Interviewer: A loop tyrosine, touched by both chains of an antibody Fv, marks this site on a surface layer protein A domain-containing protein from Lactobacillaceae.

The target is: MRKTTLVLTTVLATLTIGGGVSAQAATKVPVGMRHAWYQKLKDAKDPEFIKLTKNSIDSGSKAYHTKLKGARLQVIKKSGGWYQIGARGITNPTYKLKKLKIGGTKRTVLLKKYSKSSHYASVYLKGKKTVLPLANAEYFLK

The starting Fv is: VH: QVQLQESGPGLVKPSQTLSLTCSFSGFSLSTDGVSVGWIRQPSGKGLEWLAHINWEDEKVYNPSLKSRLTISKDTSKNQVSLKITSVTAADTAVYFCAHSAGPGAILYYWGQGTLVTVSS VL: DIQMTQSTSSLSASVGDRVTITCRASQSVRDQLNWYQQKPGKAVKLLIYYGDNLFSGVPSRFSGSGSGTDYTLTISSLQQEDFATYFCQQTRRVPFTFGQGTKLEIK

Modelled complex:
Amino acid sequence: MRKTTLVLTTVLATLTIGGGVSAQAATKVPVGMRHAWYQKLKDAKDPEFIKLTKNSIDSGSKAYHTKLKGARLQVIKKSGGWYQIGARGITNPTYKLKKLKIGGTKRTVLLKKYSKSSHYASVYLKGKKTVLPLANAEYFLK
Amino acid sequence: QVQLQESGPGLVKPSQTLSLTCSFSGFSLSTDGVSVGWIRQPSGKGLEWLAHINWEDEKVYNPSLKSRLTISKDTSKNQVSLKITSVTAADTAVYFCAHSAGPGAILYYWGQGTLVTVSS
Amino acid sequence: DIQMTQSTSSLSASVGDRVTITCRASQSVRDQLNWYQQKPGKAVKLLIYYGDNLFSGVPSRFSGSGSGTDYTLTISSLQQEDFATYFCQQTRRVPFTFGQGTKLEIK
């Protein structure tokens, strides 16, 4: 049986054989998300982080974090620039890049939300030491 | 099907060490993102989270109990163990193990629990 | 530690009633809030995760809502099998604390 081979196959499109489902590259973490992201609030002792690469996520805090990589990682593109990233077989949080004004400076942030109906997304910045003002820790979703 | 089963001594004398084993099937601690946690419930009371161990042997303990808890795993046997030292009557409870996967420490599947009584 | 408070320890209702169980956190848990059902002598069951996601196999009469510090579990039409104790749990910060539970008794 060739199931495992098809899972490992890079993109193979064969339009001349017909319009059926072709082998596809797995969706990968978007290039712009591939950084270490932090929510360092004032006085936070154990700031939350999200560390993303092409094929891995390590997220949580020093006290509790989850690492996933390679074939165990599922990346699903959703609508509106959101990506669902995490373990296969569960509903994972979604992530989006957005430019926001933080402390008077326009910054690219990573937004994280846990459900489709969430009214807020948590805000994460590049840079382990950059303090995120409490007023900017959540972003209201319209 | 994910299944978990707790086993323990039933009765433990004060000051001794309580040892518990969680045997499970339908998942493996060799799988990225998988963890097993321990939760307890004293009679007629609420649930108290105790500890987690993950596929990389990283361990997280409830800080109020950390000095008395040891969690360990045997991945080849599909088992996780919890030890609680220096037990008192306050450690009398039903002990549960539970499966978690991915972020959020969500306890997707639980065992049915095992009662441990600490008594002279 | 984040304290989780379920202000109602026991609640009586009839089959067919709409039931709401509340849970308050001492600080925002940012939707990292789960609901569990416990029946005597049985394994605890996950109902809702991340505030409002229904777990696989859980009947659609169960729903979750809320944000920040205030969360609710709703049973839209109570069934006889829903007699149980219901716990909320936060998983934003260690220790992953539970509410004290709300025992739902059917009249």

Designer: All structures and outcomes here are computed predictions, not measurements. Numbering is sequential along each chain. Binder residues carry VH or VL, and all others are the target's. Each variant builds on the best design so far, the reference.

Interviewer: What about VL S28→T with VL N53→F? The serine grazes E138, the asparagine T91 and Y114.

Designer: The variant scores below the reference. The threonine still grazes E138 and the phenylalanine lies against T91 and K116, leaving the drop unexplained.

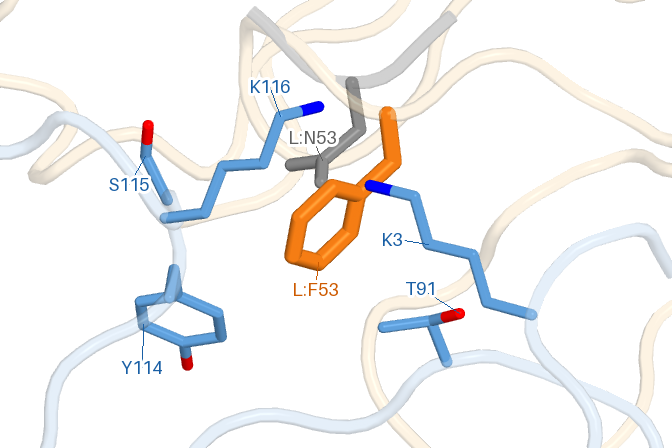
VL N53→F near T91 and K116, with the old side chain gray, the new orange and target residues blue. These views use one predicted model apiece and draw its polar contacts as dashes; the description keeps to bonds found in a majority of the models.

Interviewer: And VH E56→Y with VH E58→T? Both glutamates form salt bridges with K67.

Designer: That is predicted to destabilize the complex. Neither new residue holds a steady contact, so K67 probably favors an acidic partner.

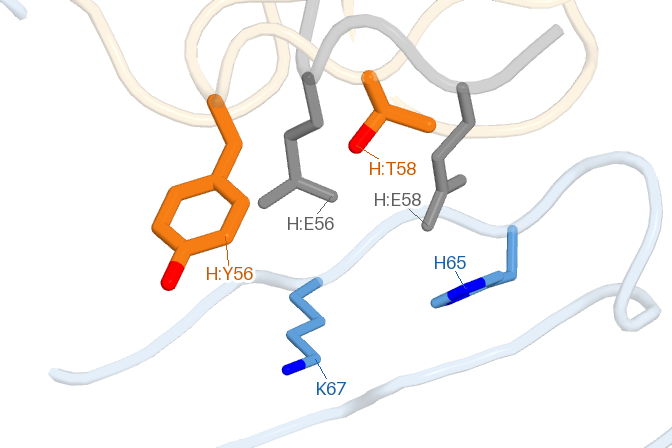
VH E56→Y and VH E58→T near H65 and K67.

Interviewer: VH V60 touches Y64, while VL D31 touches Y114 and hydrogen-bonds to S118. How do VH V60→A and VL D31→I fare?

Designer: They rank worse. The alanine only skims A63 and Y64, and the isoleucine meets Y120 instead. The losses may outweigh a new bond from VH H52 to Y64.

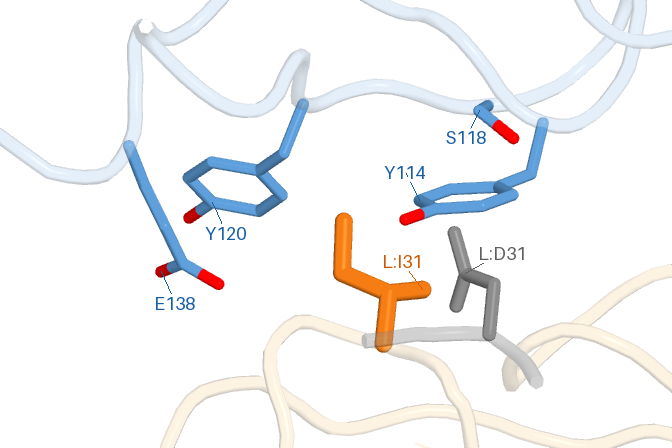
VL D31→I near Y114, S118 and Y120.

Interviewer: What of VL D52→S with VL F96→W? The aspartate hydrogen-bonds to S115 and S117, and the phenylalanine rests on Y64.

Designer: They score about level with the reference, which stays. Those contacts survive, suggesting serine can serve here, though the pose shifts and VH E56 loses its salt bridge.

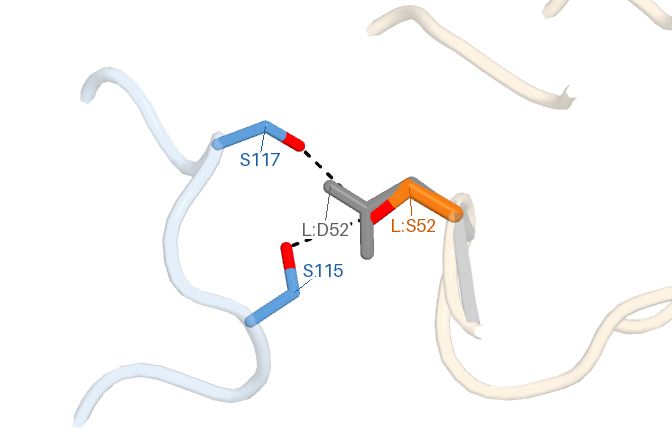
VL D52→S near S115 and S117, with the old binder overlaid on the new pose.

Interviewer: And VH G33→Y with VL R30→K? The glycine skims T66 through L68, while the arginine bonds to Q39 and pairs with E138.

Designer: The pair is inferior by the score. The tyrosine bonds to R72, and the lysine swaps E138 for E48. The pose shifts and VH W55 leaves T66 and K67, perhaps to accommodate the added bulk.

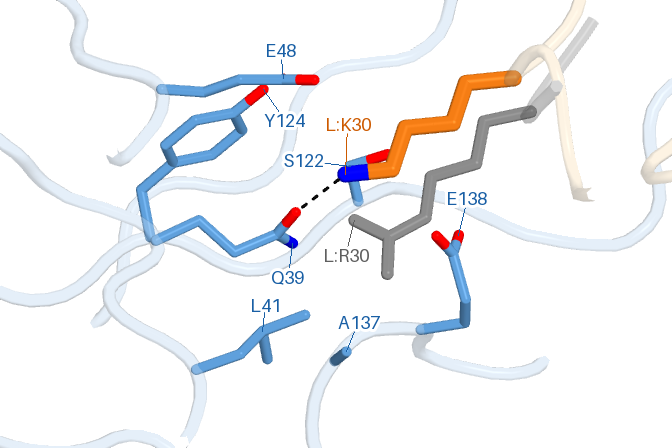
VL R30→K near Q39, E48 and E138.

Interviewer: How about VH G33→L at that same glycine, with VL V94→L, where valine touches A63?

Designer: This is predicted to impair binding. The VH leucine reaches L68 and R72, and the VL leucine adds Y64. Again the pose moves and VH W55 loses its partners, suggesting crowding.

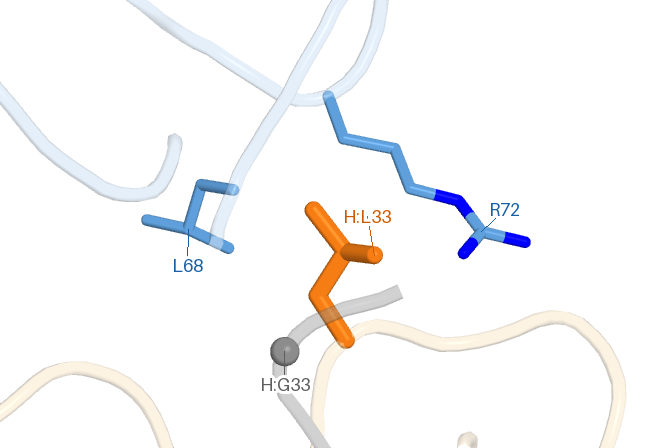
VH G33→L near L68 and R72, with the old binder overlaid on the new pose.

Interviewer: VH Y108 rests on I90, and VL R92 forms a salt bridge with E48. What follows from VH Y108→T and VL R92→Y?

Designer: The variant ranks better and becomes the reference. The threonine has no stable contact and the new tyrosine just brushes Q39 and E48, so contacts don't explain the gain.

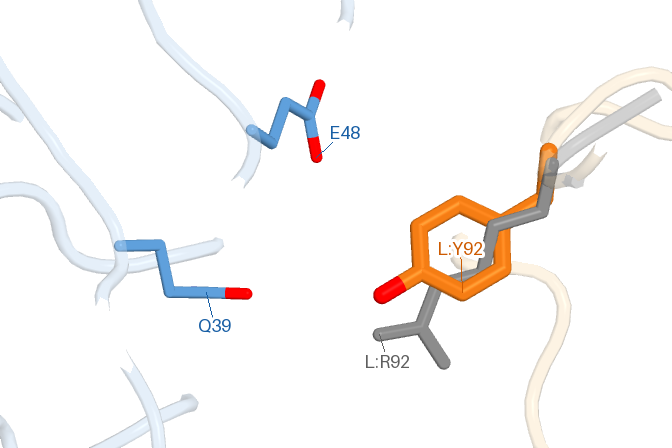
VL R92→Y near Q39 and E48.

Interviewer: And VL Q32→K with VL F96→Y? The glutamine hydrogen-bonds to Y114, and the phenylalanine touches Y64.

Designer: They score far below the reference. Both keep their partners, but the pose shifts, separating VL D52 from the K116 backbone and VL V94 from A63. Either the added charge or the hydroxyl may fit poorly.

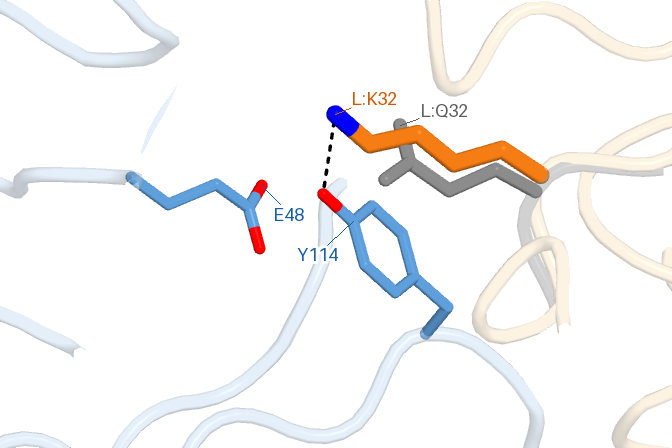
VL Q32→K near E48 and Y114.

Interviewer: What about VL Q32→M at that Y114 contact, with VH T31→D, where threonine touches R72?

Designer: That ranks worse. The aspartate gains a salt bridge with R72, but methionine touches Y114 without the hydrogen bond, possibly the greater cost.

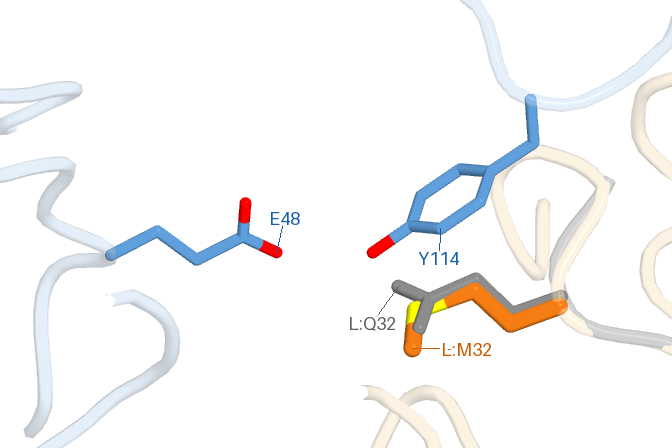
VL Q32→M near E48 and Y114.

Interviewer: And VL Y49→L with VL D52→Q? The framework tyrosine touches I90 and bonds to T91, and the aspartate bonds along S115 through S117.

Designer: Binding is predicted to be impaired. Leucine keeps only I90, and glutamine holds both serines but loses the backbone bonds. VL R30 and VL D31 also lose polar contacts, so a thinner polar network is the likely cause.

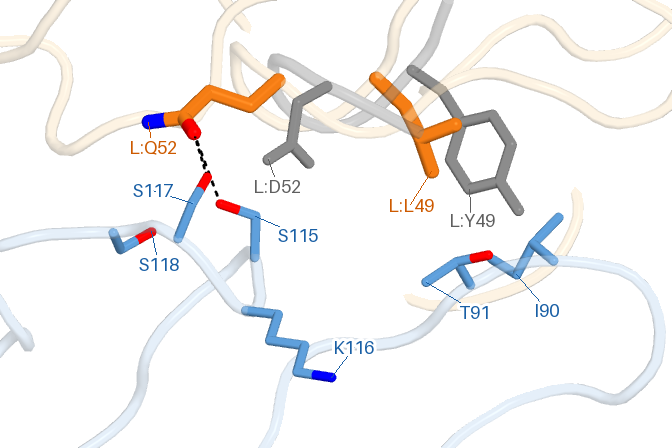
VL Y49→L and VL D52→Q near I90, T91, S115 and S117.

Interviewer: VH A105 touches Y64, and VL S28 grazes E138. What do VH A105→W and VL S28→R do?

Designer: The ranking hardly moves, and neither is kept. Tryptophan bonds to Y64 and arginine pairs with E138, but VL V94 leaves A63, perhaps offsetting them.

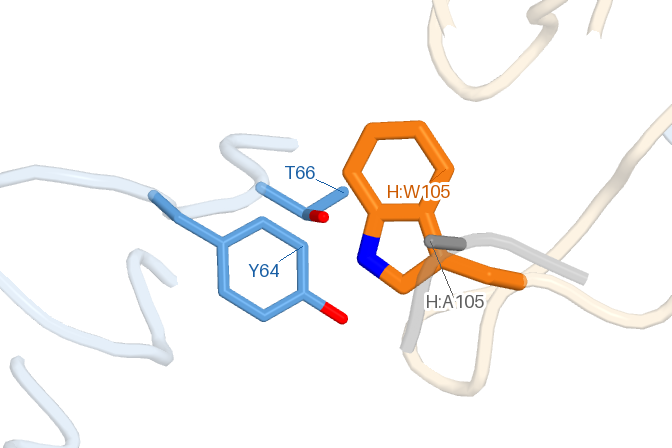
VH A105→W near Y64 and T66.

Interviewer: How about VH G104→K with VL R30→H? The glycine skims Y64, and the arginine engages Q39, S122 and E138.

Designer: By the score, that is inferior. Lysine pairs with E48, while histidine bonds to S122 and E138 but loses Q39 and the salt bridge. Arginine's reach may matter.

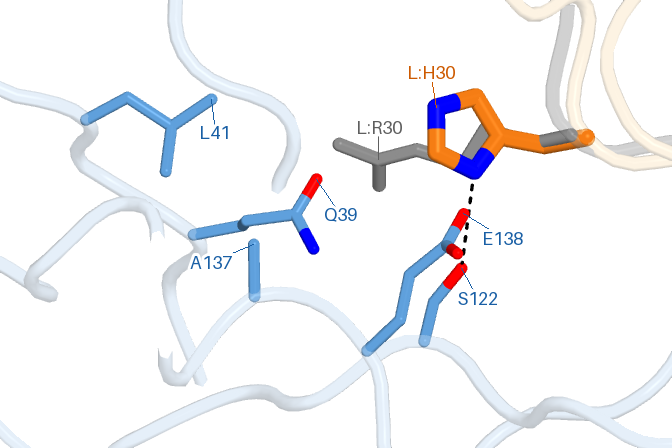
VL R30→H near Q39, S122 and E138.

Interviewer: And VH H52→M with VH G102→F? The histidine touches Y64, and the glycine grazes Y64, T66, A87 and I90.

Designer: This scores above the reference and replaces it. Methionine keeps Y64, phenylalanine lies across A87, G89 and I90, and the VH A101 backbone bonds to R72. Covering that nonpolar patch plausibly helps, though neither replacement is isolated.

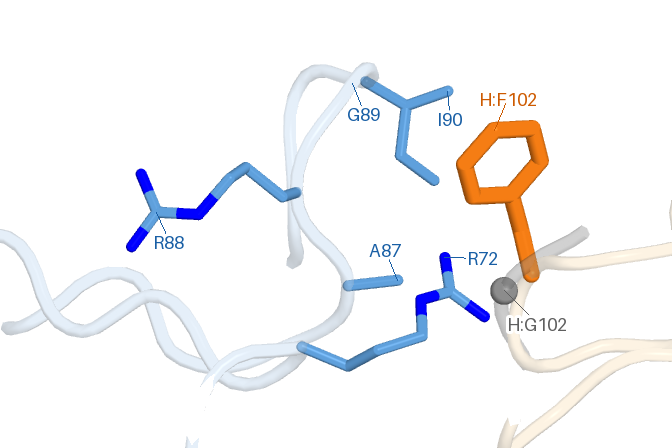
VH G102→F near A87, G89 and I90.

Interviewer: VH W55 now rests on K67, and VH P103 on T66 and L68. What about VH W55→D with VH P103→L?

Designer: They are predicted to stabilize the complex, and both carry forward. Aspartate makes no lasting contact, while leucine adds G86 and P93. VH G33 gains a backbone bond with K67, and VH S35 bonds to Y64. Fuller nonpolar packing, closer seating or both may be responsible.

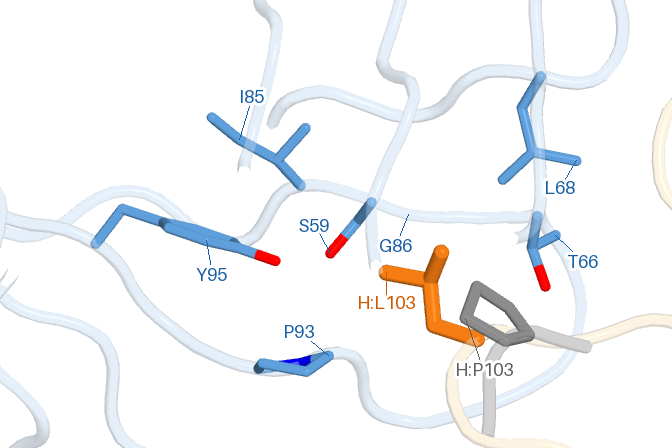
VH P103→L near T66, L68, G86 and P93.

Interviewer: What of VH L103→M at that four-residue patch, with VH M52→H against Y64?

Designer: The variant ranks far worse. Histidine retains Y64, while methionine trades G86 and P93 for I57 and S59. Branched leucine may fit better, but the histidine could also contribute.

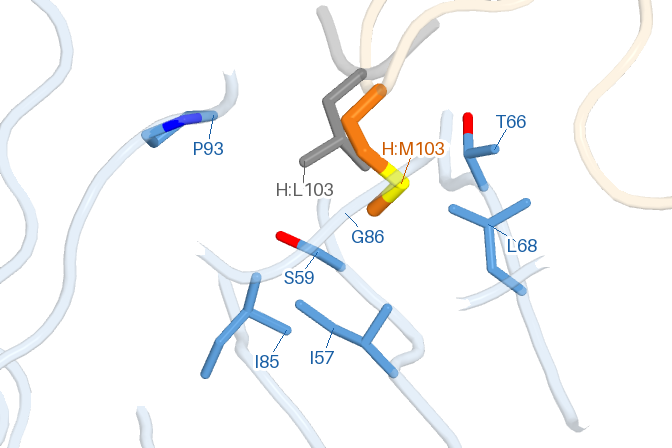
VH L103→M near I57, S59, G86 and P93.

Interviewer: And VH E58→H with VL R93→Y? The glutamate now bonds to H65, and the arginine pairs with E48.

Designer: That is predicted to destabilize the complex greatly. Histidine contacts Y64 and H65, but tyrosine finds no steady partner. Losing the E48 salt bridge and the VH G33 backbone bond probably hurts.

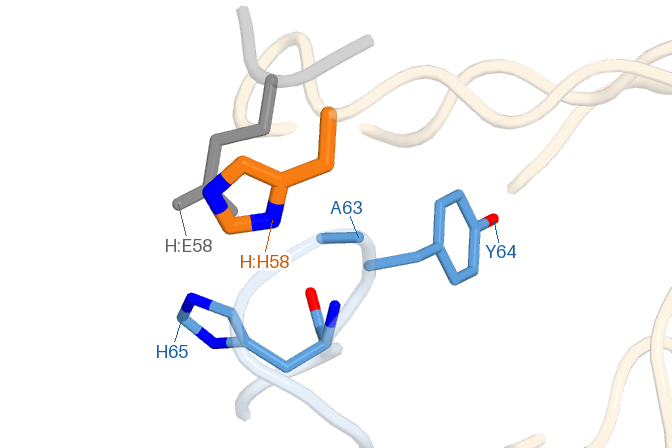
VH E58→H near Y64 and H65.

Interviewer: How about VH G33→K with VH E58→T, where the old residues bond to K67 and H65 respectively?

Designer: They fall far below the reference in score. Lysine meets L68 and R72 without the backbone bond, threonine loses contact, and VH D32 leaves K69 and R72. A side chain in place of this glycine likely unseats the loop.

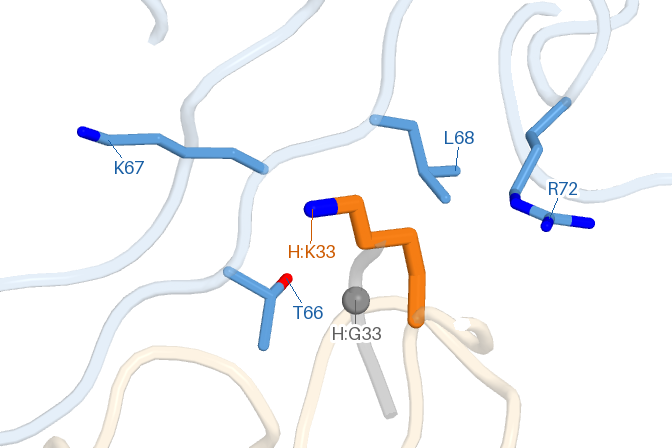
VH G33→K near K67, L68 and R72.

Interviewer: Which design is best overall?

Designer: The one carrying VH H52→M, VH W55→D, VH G102→F, VH P103→L, VH Y108→T and VL R92→Y. It ranks far better than the start, with a confidently predicted interface.

Its sequence is: VH: QVQLQESGPGLVKPSQTLSLTCSFSGFSLSTDGVSVGWIRQPSGKGLEWLAMINDEDEKVYNPSLKSRLTISKDTSKNQVSLKITSVTAADTAVYFCAHSAFLGAILTYWGQGTLVTVSS VL: DIQMTQSTSSLSASVGDRVTITCRASQSVRDQLNWYQQKPGKAVKLLIYYGDNLFSGVPSRFSGSGSGTDYTLTISSLQQEDFATYFCQQTYRVPFTFGQGTKLEIK

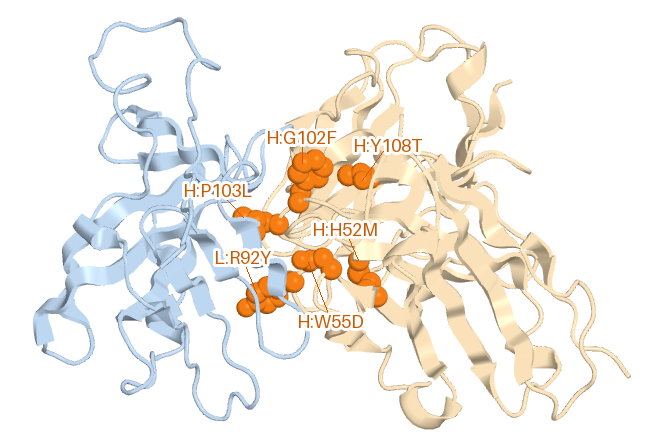
The final complex, with the target pale blue, the binder pale orange and changed side chains as orange spheres.

Interviewer: What does this target want from a binder?

Designer: The predictions favor hydrophobic side chains in the third VH binding loop: an aromatic VH F102 over A87 and I90, and a branched VH L103 against L68 and P93. VH M52, VH V60 and VL F96 give Y64 nonpolar neighbors.

Around that core, they favor acidic VH E56 and VH E58 toward K67 and H65, with VL R30 toward Q39 and E138 and VL R93 toward E48. VL Q32, VL Y49 and VL D52 supply hydrogen bonds to Y114, T91 and the S115 loop.

Since replacements come in pairs, these preferences are inferences. They argue against bulk at VH G33, against stripping those polar partners, and against trusting a new contact that displaces existing ones.